The target is dipeptide epimerase from Synergistales.

Target sequence: MSRIVALHWGRIEAPLRVPFKTSVRQVSTLVDFPVIIEANDGRQGLGSAPPTAKVTGHTEGAILGAYAEIAAALIGRDADDLAENLRALSHSIVANSSAKAAVDGALHDLWAKGLGVPLWKALGGSGGSVETNVTISVNAPDVMAKDSLDAIGRGFRTLKTKVGLDPEVDLQRLTAIRQAVGKDVTLRIDANQGWNARQALRMLDAMQEKDLDIELVEQPVPAWDLKGLAEVARQSPVPVVADESCWTADQARRLMDDSPVWPNIKLMKCGGLAEAKRIVALAEIYGREVMLGSMLEGKISVSVAVALALCRGVATRLDLDGPALVVKDDVVGGPEFNGPKISAWEGPGLGLAGVTNFQLLGGSGVGNFDASRFIVREG

Starting minibinder: DDDFDLEMFDDFLEDPEVQEALREYARGGNEPDPAARERYAERLVALLRRFGFDELAASVERYEEARR

Modelled complex:
Amino acid sequence: MSRIVALHWGRIEAPLRVPFKTSVRQVSTLVDFPVIIEANDGRQGLGSAPPTAKVTGHTEGAILGAYAEIAAALIGRDADDLAENLRALSHSIVANSSAKAAVDGALHDLWAKGLGVPLWKALGGSGGSVETNVTISVNAPDVMAKDSLDAIGRGFRTLKTKVGLDPEVDLQRLTAIRQAVGKDVTLRIDANQGWNARQALRMLDAMQEKDLDIELVEQPVPAWDLKGLAEVARQSPVPVVADESCWTADQARRLMDDSPVWPNIKLMKCGGLAEAKRIVALAEIYGREVMLGSMLEGKISVSVAVALALCRGVATRLDLDGPALVVKDDVVGGPEFNGPKISAWEGPGLGLAGVTNFQLLGGSGVGNFDASRFIVREG
Amino acid sequence: DDDFDLEMFDDFLEDPEVQEALREYARGGNEPDPAARERYAERLVALLRRFGFDELAASVERYEEARR
């Protein structure tokens, strides 16, 4: 019987091509905290979580502390008993969805490696490729227009534009982008909670008057304003996507029962693939589409989301652009990113070989992990 | 608050008949035959009720009625 013998965790970081800016935060570096589950048969399962304090409240200290608590619940367990390991993970600590998502991903990677197949195949997918949008950070209108053209030059056809500041300037931002990219580029907008319901409805009207052809509006109001979200969704001429208001399957169920919103599923919000699959099924039951998104995440955790995206009956819209936003991808293997296109891999599990520039920070248990062998050279 | 049983929902989602029904219903947005779409919805409703998810079943019925 293969047993879990250790968990190890660390840090990687990568410079962004341009600063990532939303209505609530600005960063210039992608930071990620990988977790590695080691089994006594030599298999390793890999997951990760970013610190997204302004959205999740999950700081570096919170994530690393949660890994230690989770490790105590998992060490000694059968490495191939995914269902029981996910149950133990769920009961190991309250909240801490980012750390749980990282370990959930690692457990799935470990399990799929035991089966000898790629994770997307173990989940019932047929391979192939999927397409992601890319984020255009909030800036002055002319800067956003330039950034949009740069993204088009890299092959992207769908842009997720950040708004949620001054509505009058937000309208100028969207107008400048549409004028720059023309009519054949899909525009999604994300206010990141930045408007109130009245402002959101006025913005939707203004976008229609200017013929901006917006595909969808993400989280136009504060996360707590569920009545406002529902009101905007019922009156909106385009789909309204619930991001910060929608974390768990139960929240998704309640939201979709109350109004025509679509959930934005993020592993860092829901705690992993187990919960994400429930949200997908609930969206299907309610006749809604989904966005499968991410925080500002590196390729490790994005690969877990990609495995889900490659399954039939999964999210119709993808926002999995973290690897496209960095100057250099420090994660070796897994899905292949070519502009907007994300292609399936053939190796078992997540197909990941390791990282460049990994900093080991801690671990629990006794295993054979050698951080120097995890660091991939010749990057 | 009191009614959504995650363990029972996991059992529902693992059921092979449910998996088939959900795939058929999810594809219903691209299904050109209105009668086939109605049959997929009716099958899903019956399965939801069989597993005790009466509120979800009612929601499917309300959604399908409004869409017509």
């Amino acid at each position: 019987m293969s047993r879990i013998v250790a968990l190890h965790w660390g840090r990687i970081e990568a410079p962004l091509r341009v600063p990532f800016k939303t209505s609530v935060r600005q960063v210039s570096t992608l930071v990620d905290f990988p977790v590695i589950i080691e089994a006594n048969d030599g298999r390793q399962g890999l997951g990760s979580a970013p610190p997204t304090a302004k959205v999740t409240g999950h700081t570096e200290g919170a994530i690393l502390g949660a890994y230690a608590e989770i490790a105590a619940a998992l060490i000694g367990r059968d490495a191939d008993d995914l269902a029981e390991n996910l149950r133990a993970l769920s009961h190991s600590i309250v909240a801490n969805s980012s750390a749980k998502a990282a370990v959930d991903g690692a457990l799935h990677d470990l399990w799929a490696k035991g089966l000898g197949v790629p994770l997307w195949k173990a989940l019932g997918g047929s391979g192939g490729s999927v397409e992601t949008n890319v984020t255009i950070s909030v800036n002055a209108p002319d800067v956003m227009a330039k950034d949009s053209l740069d993204a088009i030059g890299r092959g992207f056809r769908t842009l997720k534009t950040k708004v949620g500041l001054d509505p009058e300037v937000d309208l100028q931002r969207l107008t400048a982008i549409r004028q720059a990219v023309g009519k054949d580029v899909t525009l999604r907008i994300d206010a990141n909670q930045g408007w109130n319901a009245r402002q959101a409805l006025r913005m939707l009207d203004a976008m229609q008057e200017k013929d901006l052809d917006i595909e969808l509006v993400e989280q136009p109001v504060p996360a707590w304003d569920l009545k406002g979200l529902a009101e905007v969704a019922r009156q909106s001429p385009v789909p309204v996507v619930a991001d910060e208001s929608c974390w768990t399957a139960d929240q998704a169920r309640r939201l979709m029962d109350d109004s025509p919103v679509w959930p934005n599923i993020k592993l860092m919000k829901c705690g992993g693939l187990a919960e994400a699959k429930r949200i997908v099924a609930l969206a299907e039951i309610y006749g809604r589409e989904v966005m499968l998104g991410s925080m500002l995440e590196g390729k490790i955790s994005v690969s877990v989301a990609v495995a889900l995206a490659l399954c039939r009956g999964v999210a119709t819209r993808l926002d999995l652009d973290g690897p496209a936003l960095v100057v250099k991808d420090d994660v070796v293997g897994g899905p292949e990113f070519n502009g907007p296109k994300i292609s399936a891999w053939e190796g078992p599990g997540l197909g990941l070989a390791g990282v460049t520039n990994f900093q080991l920070l801690g671990g629990s248990g006794v295993g054979n992990f050698d951080a120097s062998r995890f660091i991939v050279r010749e990057g | 608050d009191d009614d959504f049983d995650l363990e029972m929902f996991d059992d529902f989602l693992e059921d092979p008949e449910v998996q088939e029904a959900l795939r058929e219903y999810a594809r219903g947005g691209n299904e050109p035959d209105p009668a086939a779409r109605e049959r997929y919805a009716e099958r899903l409703v019956a399965l939801l009720r069989r597993f005790g998810f009466d509120e979800l079943a009612a929601s499917v019925e309300r959604y399908e009625e409004a869409r017509r």

Every structure and outcome here was computed, so each reflects how a prediction pictured the interface, with no laboratory measurement behind it.

The first design carried A26E + V60T. The binder's Ala26, in helix 2, had no steady contact with the target, and its Val60, in helix 4, only grazed target Ile285. The pair was predicted to bind far worse than the starting design, and no reliable pose emerged. A glutamate at position 26 would sit near the target's Glu284, where it might be repelled, while threonine would put a hydroxyl beside a greasy isoleucine. Either mutation could have been responsible.

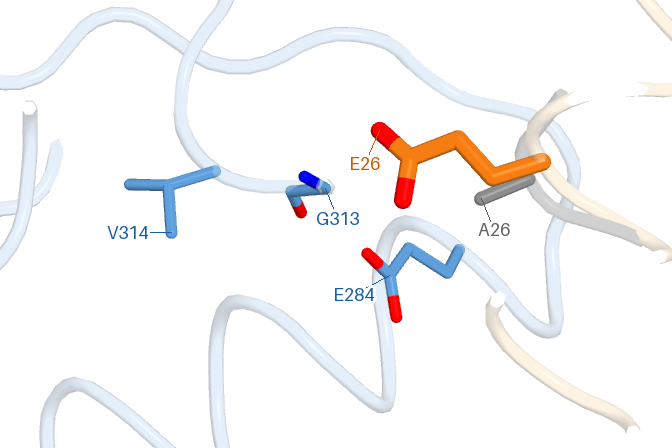
A26E overlaid on the earlier pose near target Glu284, Gly313 and Val314, with the old side chain in gray, the new one in orange and target residues in blue. Each close-up shows one of several predicted models, with close polar atoms joined by dashes; only those that persist from model to model count as bonds in the text.

Next came L13F + Y25K + L48I, again on the starting design. The binder's Leu13 lay against target Arg278 and Ala281, Tyr25 brushed Glu284 and Ile285, and Leu48 rested on Ile285. This design ranked far lower and could not be placed on the target with confidence. Two fitted leucines had changed shape and an aromatic ring had become a flexible, charged chain, so the hydrophobic face may have been disturbed in several places.

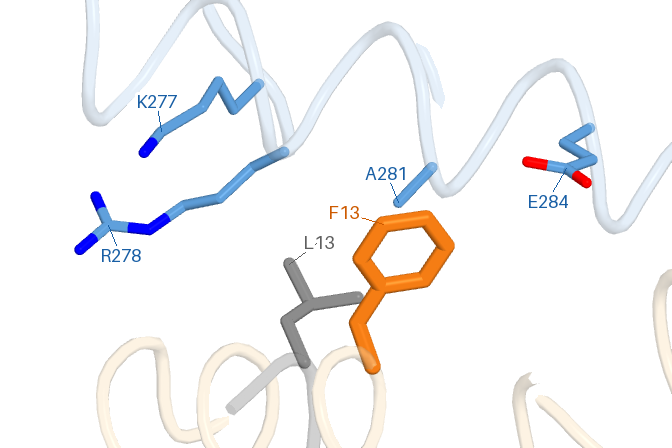
L13F beside target Lys277, Arg278, Ala281 and Glu284.

Y25W changed only the helix 2 tyrosine, with its light touch on target Glu284 and Ile285. It was predicted to improve binding and became the running best. The binder's new Trp25 hydrogen-bonded to the backbone of both residues. They lie at the end of a target helix, where carbonyl groups often lack partners, and the indole NH probably reached them in a way the tyrosine hydroxyl had not.

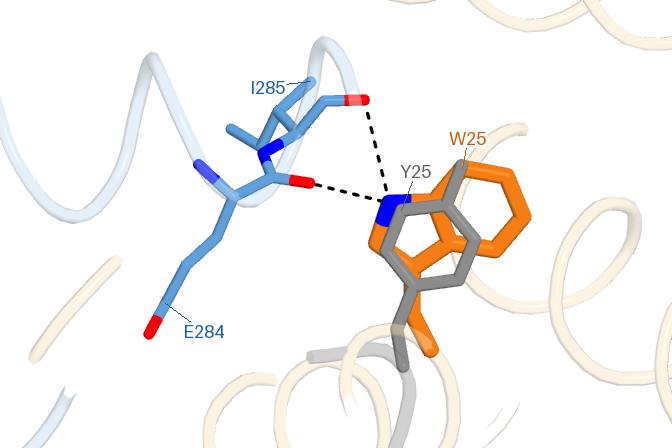
Y25W with target Glu284 and Ile285.

With Trp25 in place, E24D shortened its neighbor, a binder glutamate that made no lasting contact with the target. The ranking hardly moved, and the mutation was not kept. Asp24 also stayed clear of the target, so keeping the same charge on a shorter side chain apparently mattered little here.

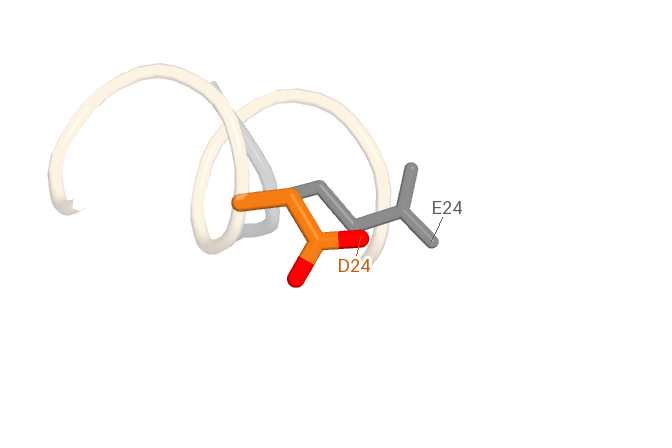
E24D, with no target residue near enough to draw.

F12N replaced a phenylalanine in the binder's helix 1 that only skimmed target Ile285. Predicted binding was far worse. The binder adopted a different pose, in which Asn12 had no steady partner on the target. So light a contact hardly explains so large a loss. The ring may instead have supported the binder's own core, a job that suits a small, polar asparagine poorly.

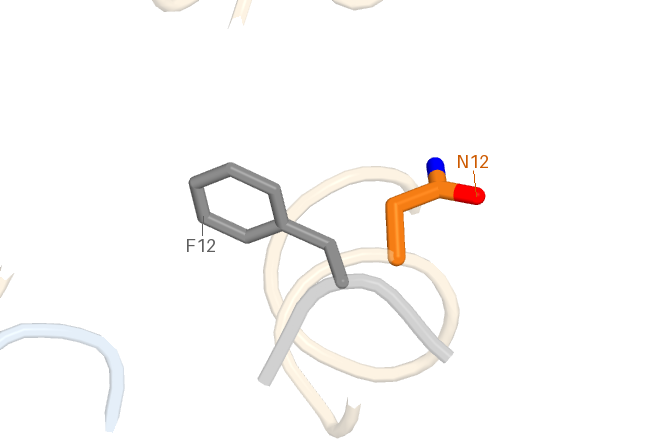
F12N with the two binders superimposed and no target residue within drawing range.

F9V + W25S + Y63F touched three helices of the binder. Phe9 was nestled among target Arg278, Ala281, Leu282 and Ile285, and Trp25 held its backbone hydrogen bonds. In the running best, Tyr63 leaned on target Tyr286 and hydrogen-bonded to Arg288 and to the backbone of Met256 and Asp257. The design ranked far lower, with no dependable pose. Valine would fill less of the hydrophobic patch, serine would probably fall short of the backbone, and phenylalanine lacks tyrosine's hydroxyl. Their separate costs could not be told apart.

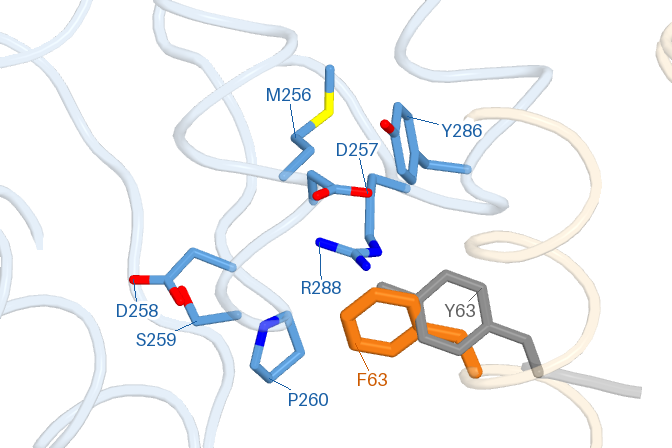
Y63F among target Met256, Asp257, Asp258, Ser259, Pro260, Tyr286 and Arg288.

At the binder's N-terminus, D1M swapped out an aspartate that made glancing contact with target Arg253 and Arg254. Predicted binding was essentially unchanged, and the running best stood. Met1 found no steady contact, although the backbone of the binder's Asp2 gained a hydrogen bond to Arg253. The chain end seemed able to rearrange with little net effect.

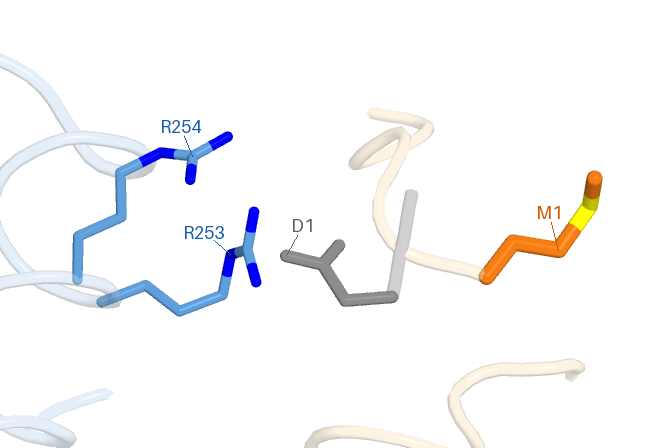
D1M near target Arg253 and Arg254.

F4M altered the same loop, where the binder's Phe4 sat against target Arg253 and Leu282. This design ranked about level with the running best and was set aside. Met4 kept both contacts, suggesting that a flexible hydrophobic chain could stand in for the ring. Nearby, the binder's Asp2 gained the backbone hydrogen bond to Arg253, and its Asp3 formed a salt bridge with Arg254 but also approached the like-charged Asp250. Those effects may have offset one another.

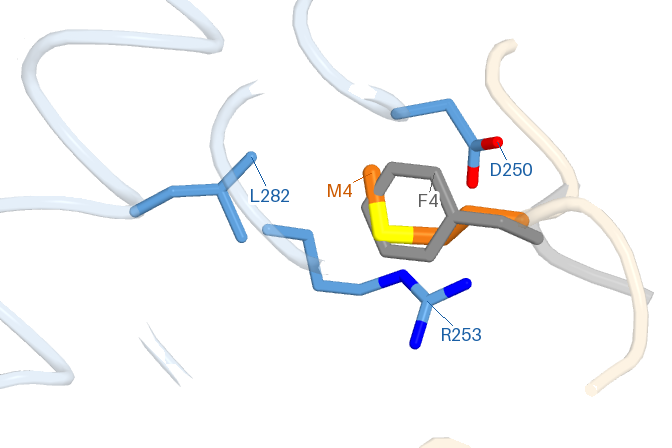
F4M with target Asp250, Arg253 and Leu282.

L22E put an acid in place of a helix 2 leucine that had been just within reach of target Ile285. The mutation was predicted to impair binding severely. The binder's Glu22 ended up close to target Glu284, Trp25 lost its backbone hydrogen bonds, and Glu55 lost a salt bridge with target Arg253. A new contact between the binder's Leu44 and Ile285 did not make up for this. Repulsion between the glutamates, perhaps along with the loss of leucine packing, probably shifted helix 2 out of position.

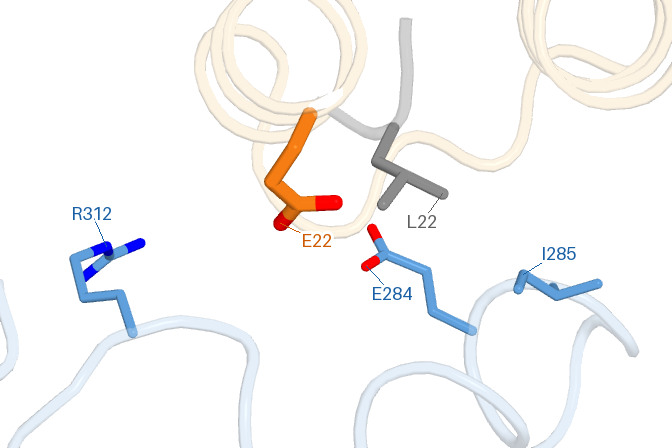
L22E near target Glu284, Ile285 and Arg312.

All the mutations in F9I + L22I + L44F traded one hydrophobic residue for another. The binder's Phe9 had covered the patch running from target Arg278 to Ile285, while Leu22 and Leu44 each grazed Ile285. The result ranked far below the running best. The binder moved to another surface, with Ile9 on target Leu149 and Gly153, Ile22 on Asp142, and Phe44 on Leu149 and Ala180. Hydrophobic character alone was evidently not enough, and the original site likely depended on the shape of at least one of these side chains.

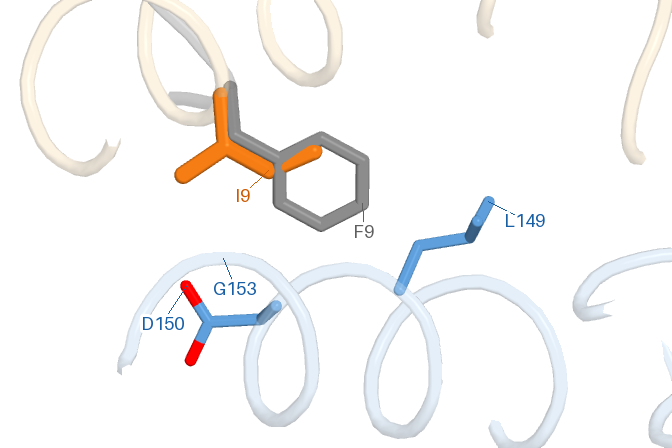
F9I with target Leu149, Asp150 and Gly153, the two binders superimposed.

A26V + G29R enlarged two small binder residues, one in helix 2 and one in the following loop, neither of which had a steady target contact. This design was predicted to bind better, and it took over as the running best. Val26 packed against target Glu284 and Arg29 against Gly287. Elsewhere, the binder's Phe4 lost touch with Leu282, and its Ser59 lost a hydrogen bond to Asp257. The added contact around the end of the target helix plausibly outweighed those losses, though neither mutation was tested alone. Unlike the glutamate tried earlier at position 26, valine could approach Glu284 without a charge penalty.

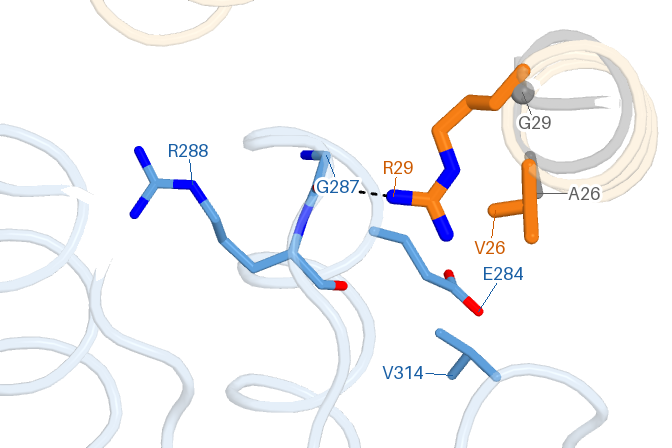
G29R and A26V with target Glu284, Gly287, Arg288 and Val314.

E7D shortened a glutamate in the binder's helix 1 that formed a salt bridge with target Arg87. The prediction showed no real difference in binding, so Glu7 stayed. Asp7 had no steady contact, presumably because it could not reach the arginine. The bridge seemed to be worth little, as is common for charge pairs exposed to water.

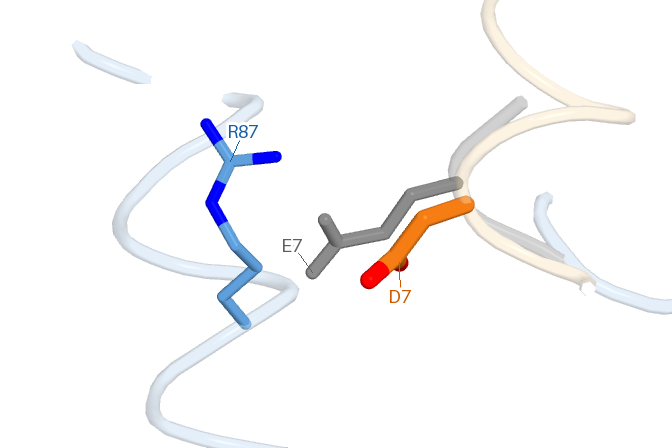
E7D and target Arg87.

R29F replaced the binder's newly acquired arginine, which lay against target Gly287. It ranked about the same and was not adopted. Phe29 settled on the same glycine. Glycine leaves its backbone uncovered, and either large side chain could apparently lie across it, with no need for a positive charge.

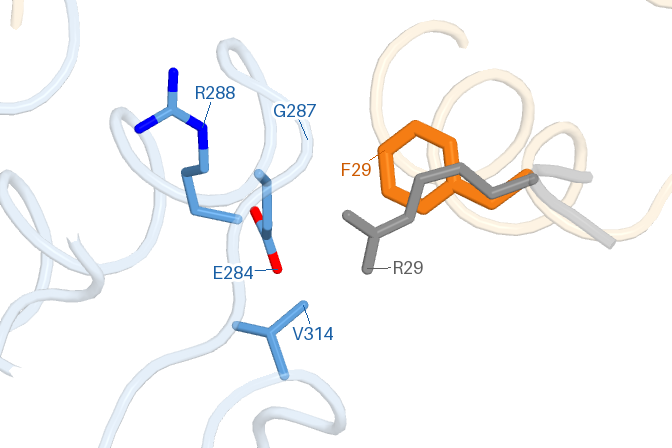
R29F with target Glu284, Gly287, Arg288 and Val314.

In F4L + F9V + L22Y, the binder gave up Phe4 on target Arg253, Phe9 on the patch around Ala281 and Leu282, and Leu22 at the edge of Glu284 and Ile285. Binding was predicted to be far worse, and no convincing pose was found. Every design that put a smaller, branched residue at position 9 had now fallen sharply, but so had every design that replaced Leu22. A poorly filled patch, a crowded tyrosine and the smaller residue at position 4 all remained possible causes.

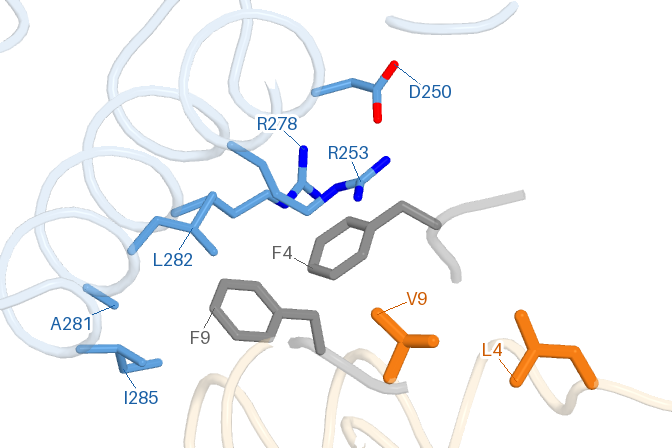
F9V and F4L overlaid on the earlier pose, with target Asp250, Arg253, Arg278, Ala281, Leu282 and Ile285.

D1M + E31D + S59A revisited the N-terminus along with two other binder positions. Asp1 lightly touched target Arg253 and Arg254, Glu31 sat in a loop without a steady contact, and Ser59 rested on Tyr286. The combination ranked higher and became the running best. Met1 now packed on Arg254, Ala59 kept the contact with Tyr286, and Asp31 stayed off the target. The binder's Asp2 also gained its backbone hydrogen bond to Arg253, and Phe4 returned to Leu282. Alanine favors helices and may have suited a spot where serine had already lost its hydrogen bond. D1M alone had made no difference on an earlier design, however, and the gain could not be assigned to any one mutation.

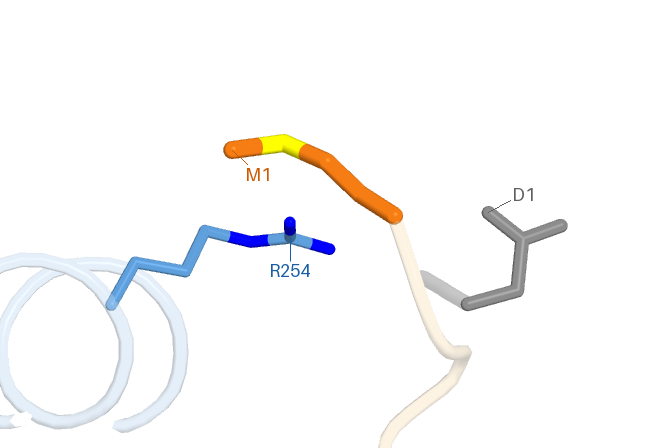
D1M beside target Arg254.

E24D + R27G + E64I changed two residues in the binder's helix 2 and one in helix 4, none in steady contact with the target. Predicted binding held about level, leaving the running best in place. The replacements made no steady contacts either, which probably explains why even large changes in chemistry were tolerated.

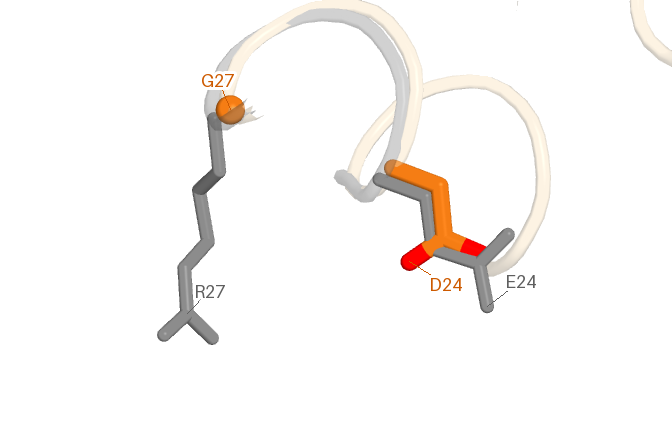
R27G and E24D, with no target residue close enough to show.

The best design overall therefore carried D1M + Y25W + A26V + G29R + E31D + S59A. It ranked far above the start, and its interface was predicted with confidence.

Final sequence: MDDFDLEMFDDFLEDPEVQEALREWVRGRNDPDPAARERYAERLVALLRRFGFDELAAAVERYEEARR

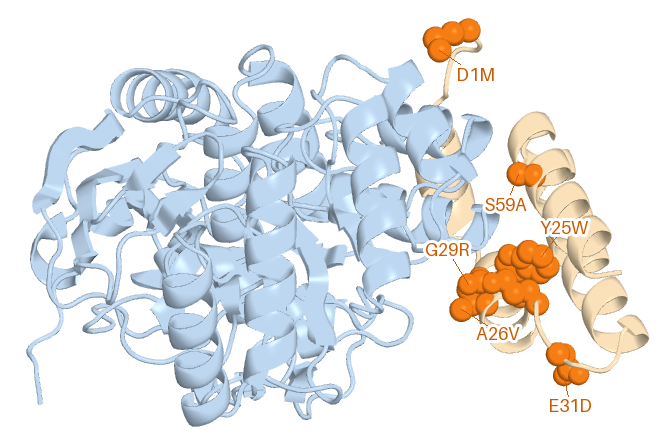
The whole final complex, with the target in pale blue, the binder in pale orange and side chains that differ from the start as orange spheres.

On this target, the predictions favored a well-fitted hydrophobic face over Ala281, Leu282, Ile285 and Tyr286. The binder supplied it with Phe9 and leucines at 13, 48 and 56, flanked by Ala59 and by Phe4, where methionine also served. At the end of the target helix, they favored tryptophan at binder position 25 to hydrogen-bond to the backbone, which was the only gain traced to a single mutation. Valine at 26 paired with a large residue at 29 extended the contact over target Glu284 and Gly287. In the best design, the binder's Arg29 also hydrogen-bonded to the Glu284 backbone, and its Tyr63 lay against Gly287.

Around the rim, the binder's Asp10, Glu55 and Arg62 formed salt bridges with target Arg278, Arg253 and Asp257, respectively. Their worth was never tested directly, and the bridge from Glu7 proved dispensable in the prediction. The results argued against placing an acid near target Glu284, against making the binder's Phe12 or Leu22 polar despite their slight contacts, and, less certainly, against shrinking Phe9.